# Antibody Fv mutations against a DUF2769 domain-containing protein

Target, a DUF2769 domain-containing protein: MEEERLAICEKCGIYNCMRNLCNSSLYINPDNNTVSDTKKKGYIKGCGCYIPTKIKRESNHCPANKW

Starting Fv, with heavy (HC) and light (LC) chains each numbered sequentially: VH: QVQLVESGGVVVQPGGSLRLSCAASGFTIKYYVMHWVRQAPGKGLEWVSLIGKVGSLSHYSDSVKGRFTISRDNSKNSLYLQMNSLRTEDTALYYCAKFAYSTGRSLGESAWGQGTLVTVSS VL: QSVLTQPPSASGTPGQRVTISCSGSSAISGDDLINWYQHLPGTAPKLLIYSNSNRASGVPDRFSGSKSGTSASLAISGLQSEDEADYYCAADGGNNRYVFGGGTKLTVL

The two are predicted to dock like this:
């Protein structure tokens, strides 16, 4: 579960791997994985979450529904 | 004690290939983004590449992109750098490294090996 | 694509305070966290300062880091002959890339 969630985040265009954060200054379109630095219709803001903690809890989910 | 040991640096001809290895002990690399850094003679430190914790993300400096491939084997606690199409400007001491993280949730320590020397010469 | 710019050299006499600057290609933002490394020839680089101002374990308190507006600084007070080394700033360069500054050769006169 954790490793699968982390692999998905590593492939996500808004993940900052060195800071371990979903970058809340970026937006991703979950339908086509395009990234924007401004809010647009159909785009989801990065949650700003510390991913190593977030992926451990079964009830947590990616706001862009990637996991 | 935390230790990183690079190996595989040798003299090769331009256009050749070489694979570097890095063995970690005293910590478990699967929890860390791992890096390669090099220093050419008389030059400063140059970041070469990183690889994500599970190995599905990798990034490269423009100087090596398309020629070098970083990989890891977390079960062997090891990091690798496959270097193809080598050029004389790739001559350098190559370090593997774990960097200090910016969030403050992990230790502020870094770890570096002593380096392995790659010489690309005809 | 960030570039970190450092002066190529610095110097001081024993006992003096020396500062080494580090600036980004436009400006270091408030979110950038700067690390500082000391590199003595023939050894692995050694972390001095992480996250702008935190001293790494075993580093003397005469080494300090700060970040102000558009730049970061490493300060060395009570300069000693063994401080003669190369010093690098480094940071997350964006797009999951890492960046070192060009390095500063510190000479102790």
């Amino acid at each position: 579960m954790e490793e699968e969630r982390l692999a998905i985040c590593e492939k996500c265009g808004i993940y900052n791997c060195m800071r371990n954060l979903c970058n809340s200054s970026l937006y991703i379109n979950p339908d086509n994985n395009t990234v924007s630095d401004t809010k647009k219709k159909g785009y989801i803001k990065g949650c700003g979450c510390y991913i190593p903690t977030k992926i451990k809890r079964e009830s947590n989910h990616c706001p862009a529904n990637k996991w | 004690q935390v230790q990183l040991v690079e190996s595989g640096g040798v003299v090769v001809q331009p256009g050749g290939s070489l694979r570097l290895s890095c063995a970690a002990s005293g910590f478990t690399i699967k929890y860390y983004v791992m890096h390669w850094v090099r220093q050419a003679p008389g030059k400063g430190l140059e970041w070469v590449s990183l690889i994500g914790k599970v190995g599905s993300l990798s990034h490269y400096s423009d100087s090596v992109k398309g020629r070098f491939t970083i990989s890891r084997d977390n079960s062997k606690n090891s990091l690798y750098l496959q270097m193809n199409s080598l050029r004389t400007e790739d001559t350098a001491l190559y370090y593997c490294a774990k960097f200090a993280y910016s969030t403050g949730r992990s230790l502020g320590e870094s770890a570096w090996g002593q380096g392995t020397l790659v010489t690309v010469s005809s | 694509q960030s570039v970190l710019t450092q002066p190529p050299s610095a110097s001081g006499t024993p006992g003096q305070r020396v500062t080494i600057s580090c600036s980004g290609s436009s400006a270091i933002s408030g979110d950038d966290l700067i690390n500082w490394y000391q590199h003595l020839p023939g050894t692995a680089p050694k972390l001095l300062i992480y996250s702008n101002s935190n001293r790494a374990s075993g580093v003397p308190d005469r080494f300090s880091g700060s970040k102000s507006g558009t730049s970061a600084s490493l300060a060395i007070s009570g300069l000693q002959s063994e401080d003669e080394a190369d010093y690098y700033c480094a940071a997350d360069g964006g797009n999951n890339r890492y960046v070192f500054g060009g390095g500063t050769k510190l000479t102790v006169l």

All structures and outcomes below are computed, and none is measured.

## CDR-H2 and the target helix

Round 1. Relative to the starting design, HC S56A+S102D makes the predicted interaction with the target stronger. Like serine, HC A56 lies against target E10 and K11 and hydrogen-bonds to E10 through its backbone, but it also reaches A7 on the same helix, a surface that plausibly suits a methyl group. In CDR-H3, HC S102 grazes target R19, whereas D102 grazes M18 and N20. Neither mutation is tested alone, and both pass into the new parent.

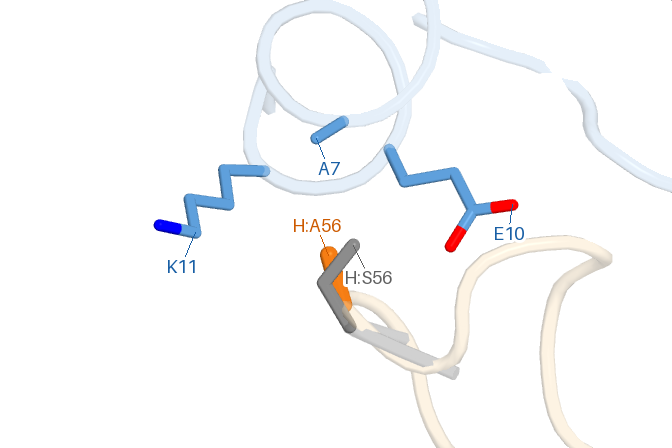
HC S56A beside target A7, E10 and K11, with the old side chain in gray, the new one in orange and target residues in blue. Only one of the repeated predictions is pictured each time, with dashes for its possible hydrogen bonds; some don't hold up in repeat predictions, and the text doesn't count them.

Round 2. The HC V54N variant is predicted to bind far worse than the parent. Valine rests on target L6, A7 and E10, with a backbone hydrogen bond to E10; asparagine offers only a hydrogen bond to E10. Nearby contacts rearrange, and HC K53 loses both its contact with target L6 and its backbone bond to E10. A polar amide seems a poor substitute for nonpolar cover on this helix, and valine stays.

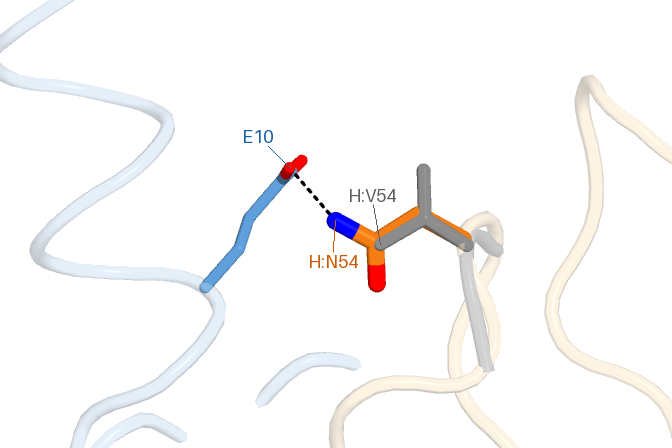
HC V54N near target E10, with the old binder laid onto the new pose.

## Around the target's Y15–R19 loop

Round 3. With LC Y98F in the binder, predicted affinity holds. Either ring in this CDR-L3 position sits against target M18, suggesting that the hydroxyl is dispensable. Elsewhere, HC R105 gains contact with target Y50 and LC D92 loses its hydrogen bond to target N16, among other shifts. The parent is kept.

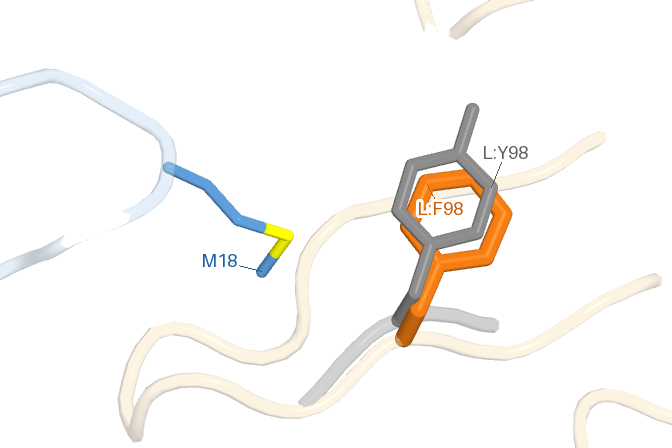
LC Y98F beside target M18.

Round 4. Modelling HC V33A + LC D31Y suggests essentially unchanged binding. Shortening HC V33 in CDR-H1 nearly removes its contact with target C17. In CDR-L1, LC Y31 keeps the backbone hydrogen bond to target R19 and adds contact with S25. The mutations may offset each other, or both may matter little. Neither is retained.

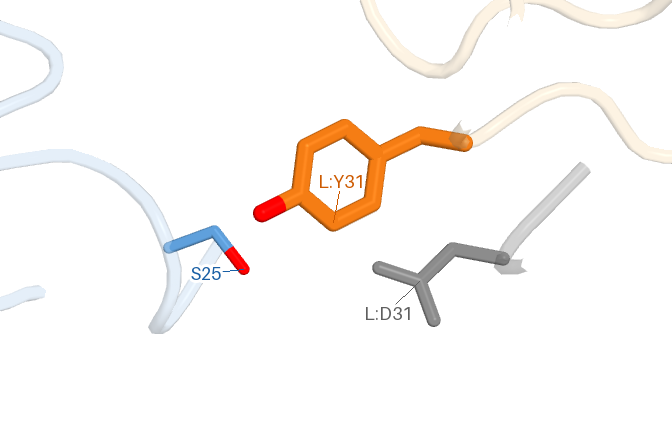
LC D31Y and target S25, with the old binder laid onto the new pose.

Round 5. The HC Y101K + LC N96K variant is predicted to bind less avidly than the parent. HC Y101 lies against target M18, while LC N96 touches C17 and hydrogen-bonds to the backbone of target Y15 and C17. Neither lysine holds a lasting contact, although LC N95 takes up a bond to the Y15 backbone. Long, flexible cations probably replace a ring and a short amide poorly here, but their separate costs are unknown. The pair is dropped.

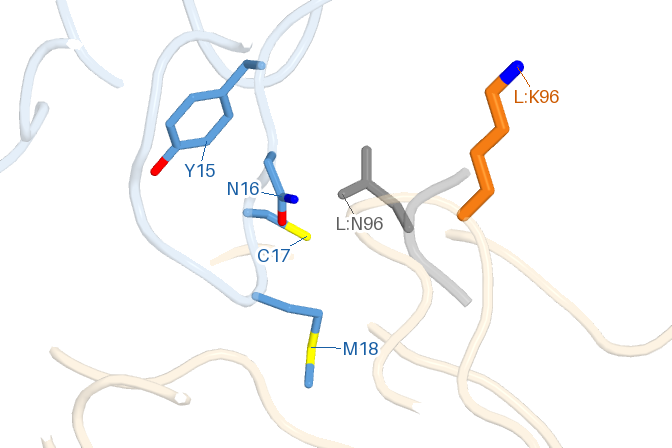
LC N96K with target Y15, N16, C17 and M18.

Round 6. The model suggests that LC D31E+D92Y leaves affinity about where it was. LC E31 gives up the backbone bond to target R19 and only brushes R19 and S25. LC Y92 keeps contact with target M18 but loses the aspartate's hydrogen bond to N16 and salt bridge to R19. LC Y98 also leaves M18, while the LC G93 backbone bonds to N16. The contacts do not fully explain why these losses are tolerated. The parent stands.

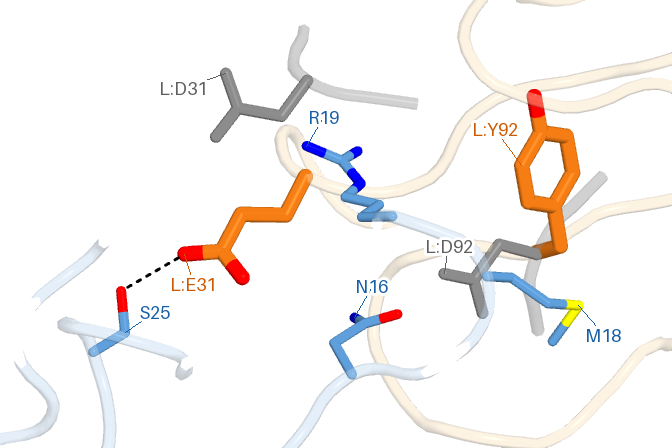
LC D92Y and D31E with target N16, M18, R19 and S25.

## Heavy-chain loops and neighbouring light-chain sites

Round 7. Relative to the parent, HC V54L+L57A+G104Y strengthens the predicted interaction. HC L54 preserves the valine's contacts and extends along the target helix to E3. HC A57 still touches target E10 but loses the backbone bond to it and the contact with C17. HC Y104 settles against target Y50, which glycine scarcely reaches. Broader helix coverage and a new aromatic contact could both contribute, though no mutation is isolated. All three enter the parent.

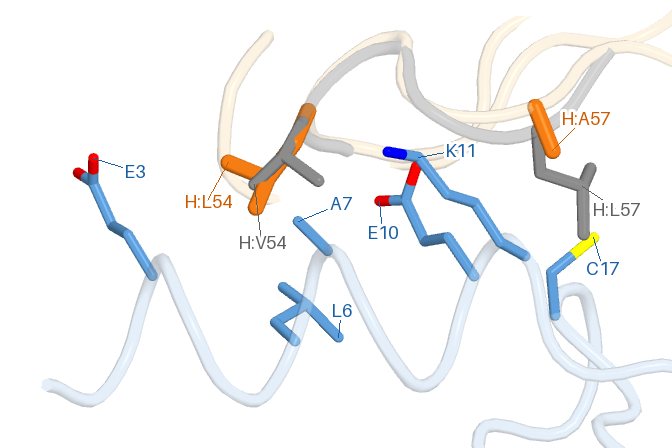
HC V54L and L57A with target E3, L6, A7, E10, K11 and C17.

Round 8. For HC H59R+T103L + LC D31S, the prediction is weaker binding. HC position 59 exchanges a marginal contact with target C17 for one with E10. HC L103 reaches target L21, where threonine has no stable partner, and LC S31 keeps the backbone bond to target R19. These contacts do not account for the decline, and the mutations are discarded.

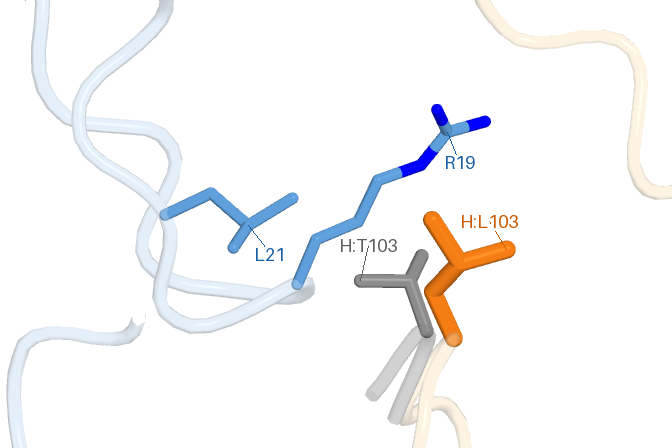
HC T103L with target R19 and L21.

Round 9. When HC Y101F is introduced, computed affinity stays about level. Phenylalanine meets target M18 as tyrosine does. As at LC 98, the methionine appears content with an aromatic ring, with or without a hydroxyl. Tyrosine remains in the parent.

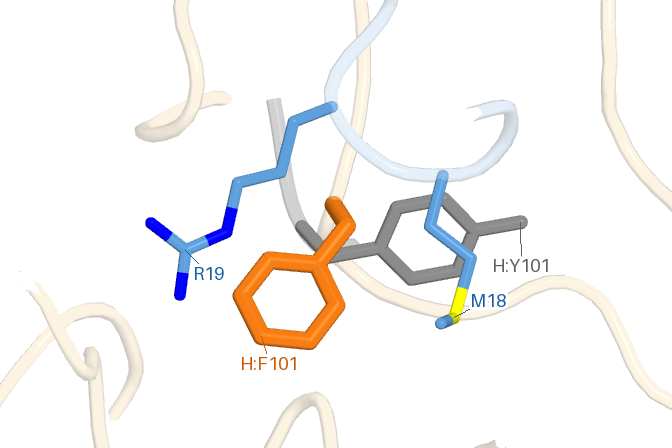
HC Y101F with target M18 and R19.

Round 10. Modelling HC H35V+A57K suggests poorer binding. HC H35 contacts target M18, which valine fails to do, although HC F99 now meets that residue. HC K57 adds target Y15 and C17 to the alanine's E10 contact and bonds to the C12 backbone, and LC D32 gains a salt bridge to target R19. However, HC V33 loses target C17, HC A56 loses A7, and HC K53 loses its bond to N20. The new contacts may come at the expense of the existing fit, and the parent is kept.

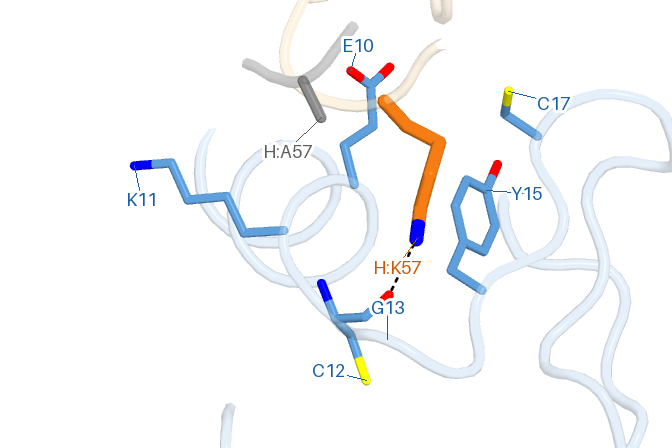
HC A57K with target E10, K11, C12, G13, Y15 and C17.

Round 11. The HC K30G + LC Y98D variant is expected to bind much less avidly than the parent. Glycine removes only a glancing contact with target E3, and HC D102 gains a hydrogen bond to target N20. LC D98 still touches target M18, but puts a carboxylate against a nonpolar side chain. That mismatch is a plausible cause, although glycine may also loosen CDR-H1. Both mutations are set aside.

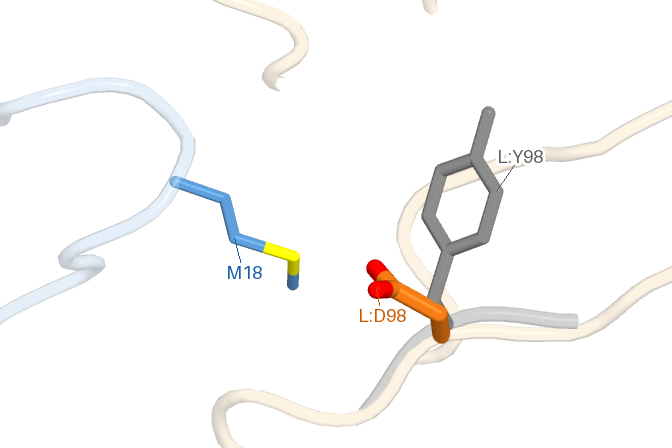
LC Y98D beside target M18.

## HC 52–54 and accompanying positions

Round 12. The model suggests that HC V33M+L54W + LC D92W leaves affinity far lower than before. In the parent, HC V33 touches target C17, HC L54 covers the helix, and LC D92 engages target N16, M18 and R19. The variant yields no reliable bound arrangement, so its contacts cannot be interpreted. Crowding by the larger side chains is possible but unproven, and none is adopted.

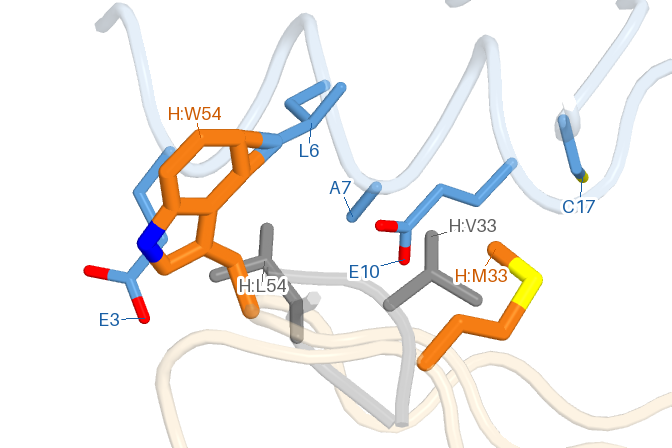
HC L54W and V33M with target E3, L6, A7, E10 and C17.

Round 13. Relative to the parent, HC L54N + LC Y98R makes the predicted interaction much weaker. HC N54 retains target L6, A7 and the backbone bond to E10, but no longer rests against E3 or E10. LC R98 hardly reaches target M18, and LC D92 loses its bond to N16. Round 2 casts suspicion on the asparagine, though replacing a ring with a charge may also cost. The parent is unchanged.

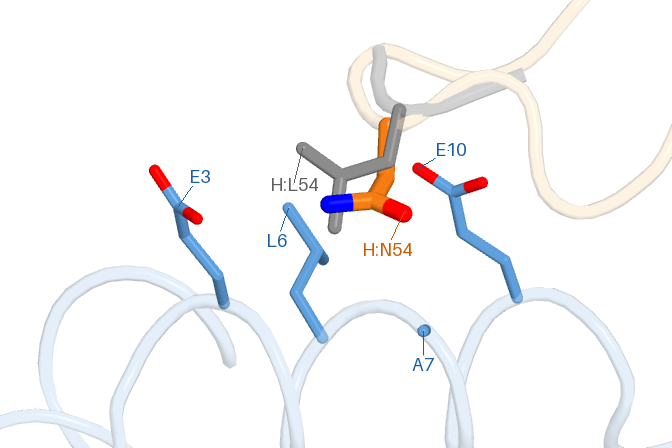
HC L54N with target E3, L6, A7 and E10.

Round 14. The HC L54E + LC L33D variant is expected to bind worse. HC E54 reproduces the leucine's contacts but brings a negative charge close to target E3. LC D33 loses the leucine's faint contact with target R19. Repulsion on the acidic helix is a reasonable, unisolated explanation, and both leucines stay.

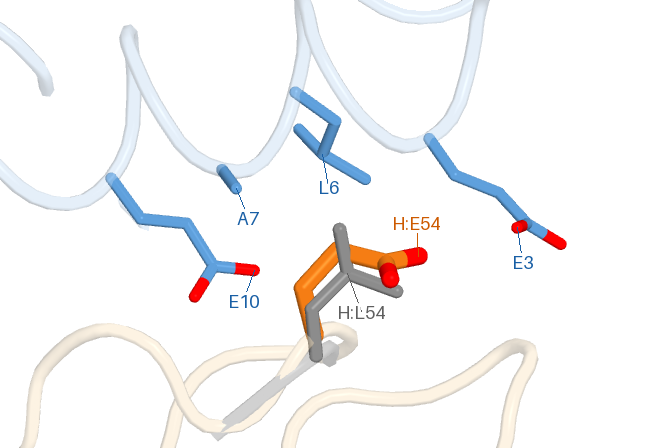
HC L54E with target E3, L6, A7 and E10.

Round 15. With HC G52T in the binder, predicted affinity rises. Glycine only skims target E10, whereas threonine hydrogen-bonds to it and fits against both E10 and C17. HC A57 loses its E10 contact. A small side chain bearing a hydroxyl and a methyl appears well suited to the space between the target's helix and loop, and the mutation is retained.

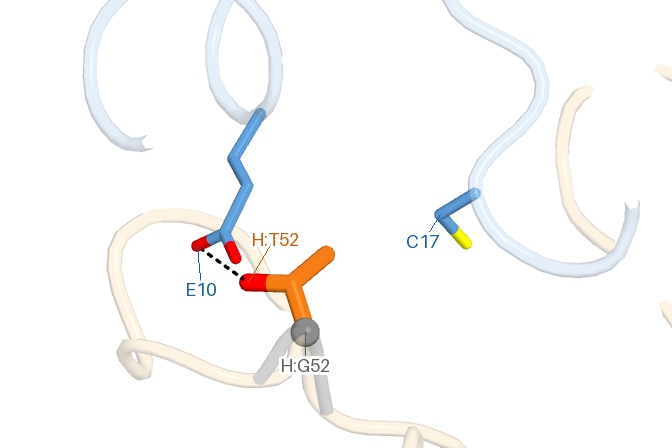
HC G52T with target E10 and C17.

## The resulting interface

The best design carries HC G52T+V54L+S56A+L57A+S102D+G104Y and the original light chain. It is predicted to bind far better than the starting Fv, with a confidently modelled interface.

Final sequence: VH: QVQLVESGGVVVQPGGSLRLSCAASGFTIKYYVMHWVRQAPGKGLEWVSLITKLGAASHYSDSVKGRFTISRDNSKNSLYLQMNSLRTEDTALYYCAKFAYDTYRSLGESAWGQGTLVTVSS VL: QSVLTQPPSASGTPGQRVTISCSGSSAISGDDLINWYQHLPGTAPKLLIYSNSNRASGVPDRFSGSKSGTSASLAISGLQSEDEADYYCAADGGNNRYVFGGGTKLTVL

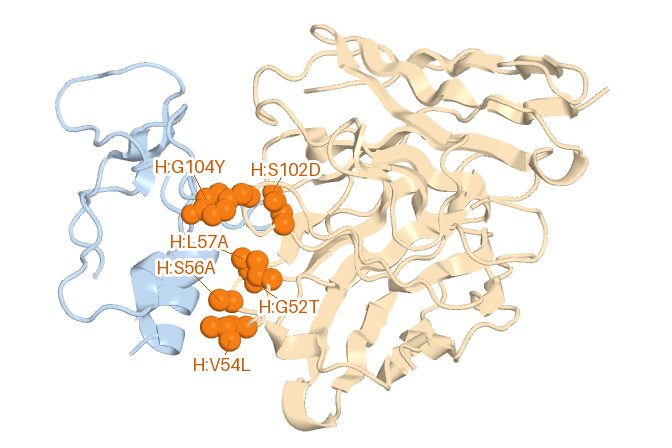
The whole final complex, with the target in pale blue, the binder in pale orange and side chains that differ from the start as orange spheres.

On the target helix, the predictions favor an aliphatic residue at HC 54 over L6 and A7, and threonine at HC 52 between E10 and C17. Target E10 also takes backbone hydrogen bonds from HC 53, 54 and 56. Alanine at HC 56 and 57, aspartate at HC 102 and tyrosine at HC 104, facing target Y50, belong to improved designs but are supported only in combination.

At the target loop, the predictions favor keeping tyrosine or phenylalanine at LC 98 and HC 101, although the latter's M18 contact does not persist in the final model. HC H35 and L50 also border target M18, and LC N96 bonds to the loop backbone. LC D92 pairs with target N16 and R19, yet it and LC 31 tolerate some substitution.

The clearest mutation to avoid is asparagine at HC 54. Combined variants also argue against an acid there, charged replacements for the rings near target M18, and enlarging several contact residues at once.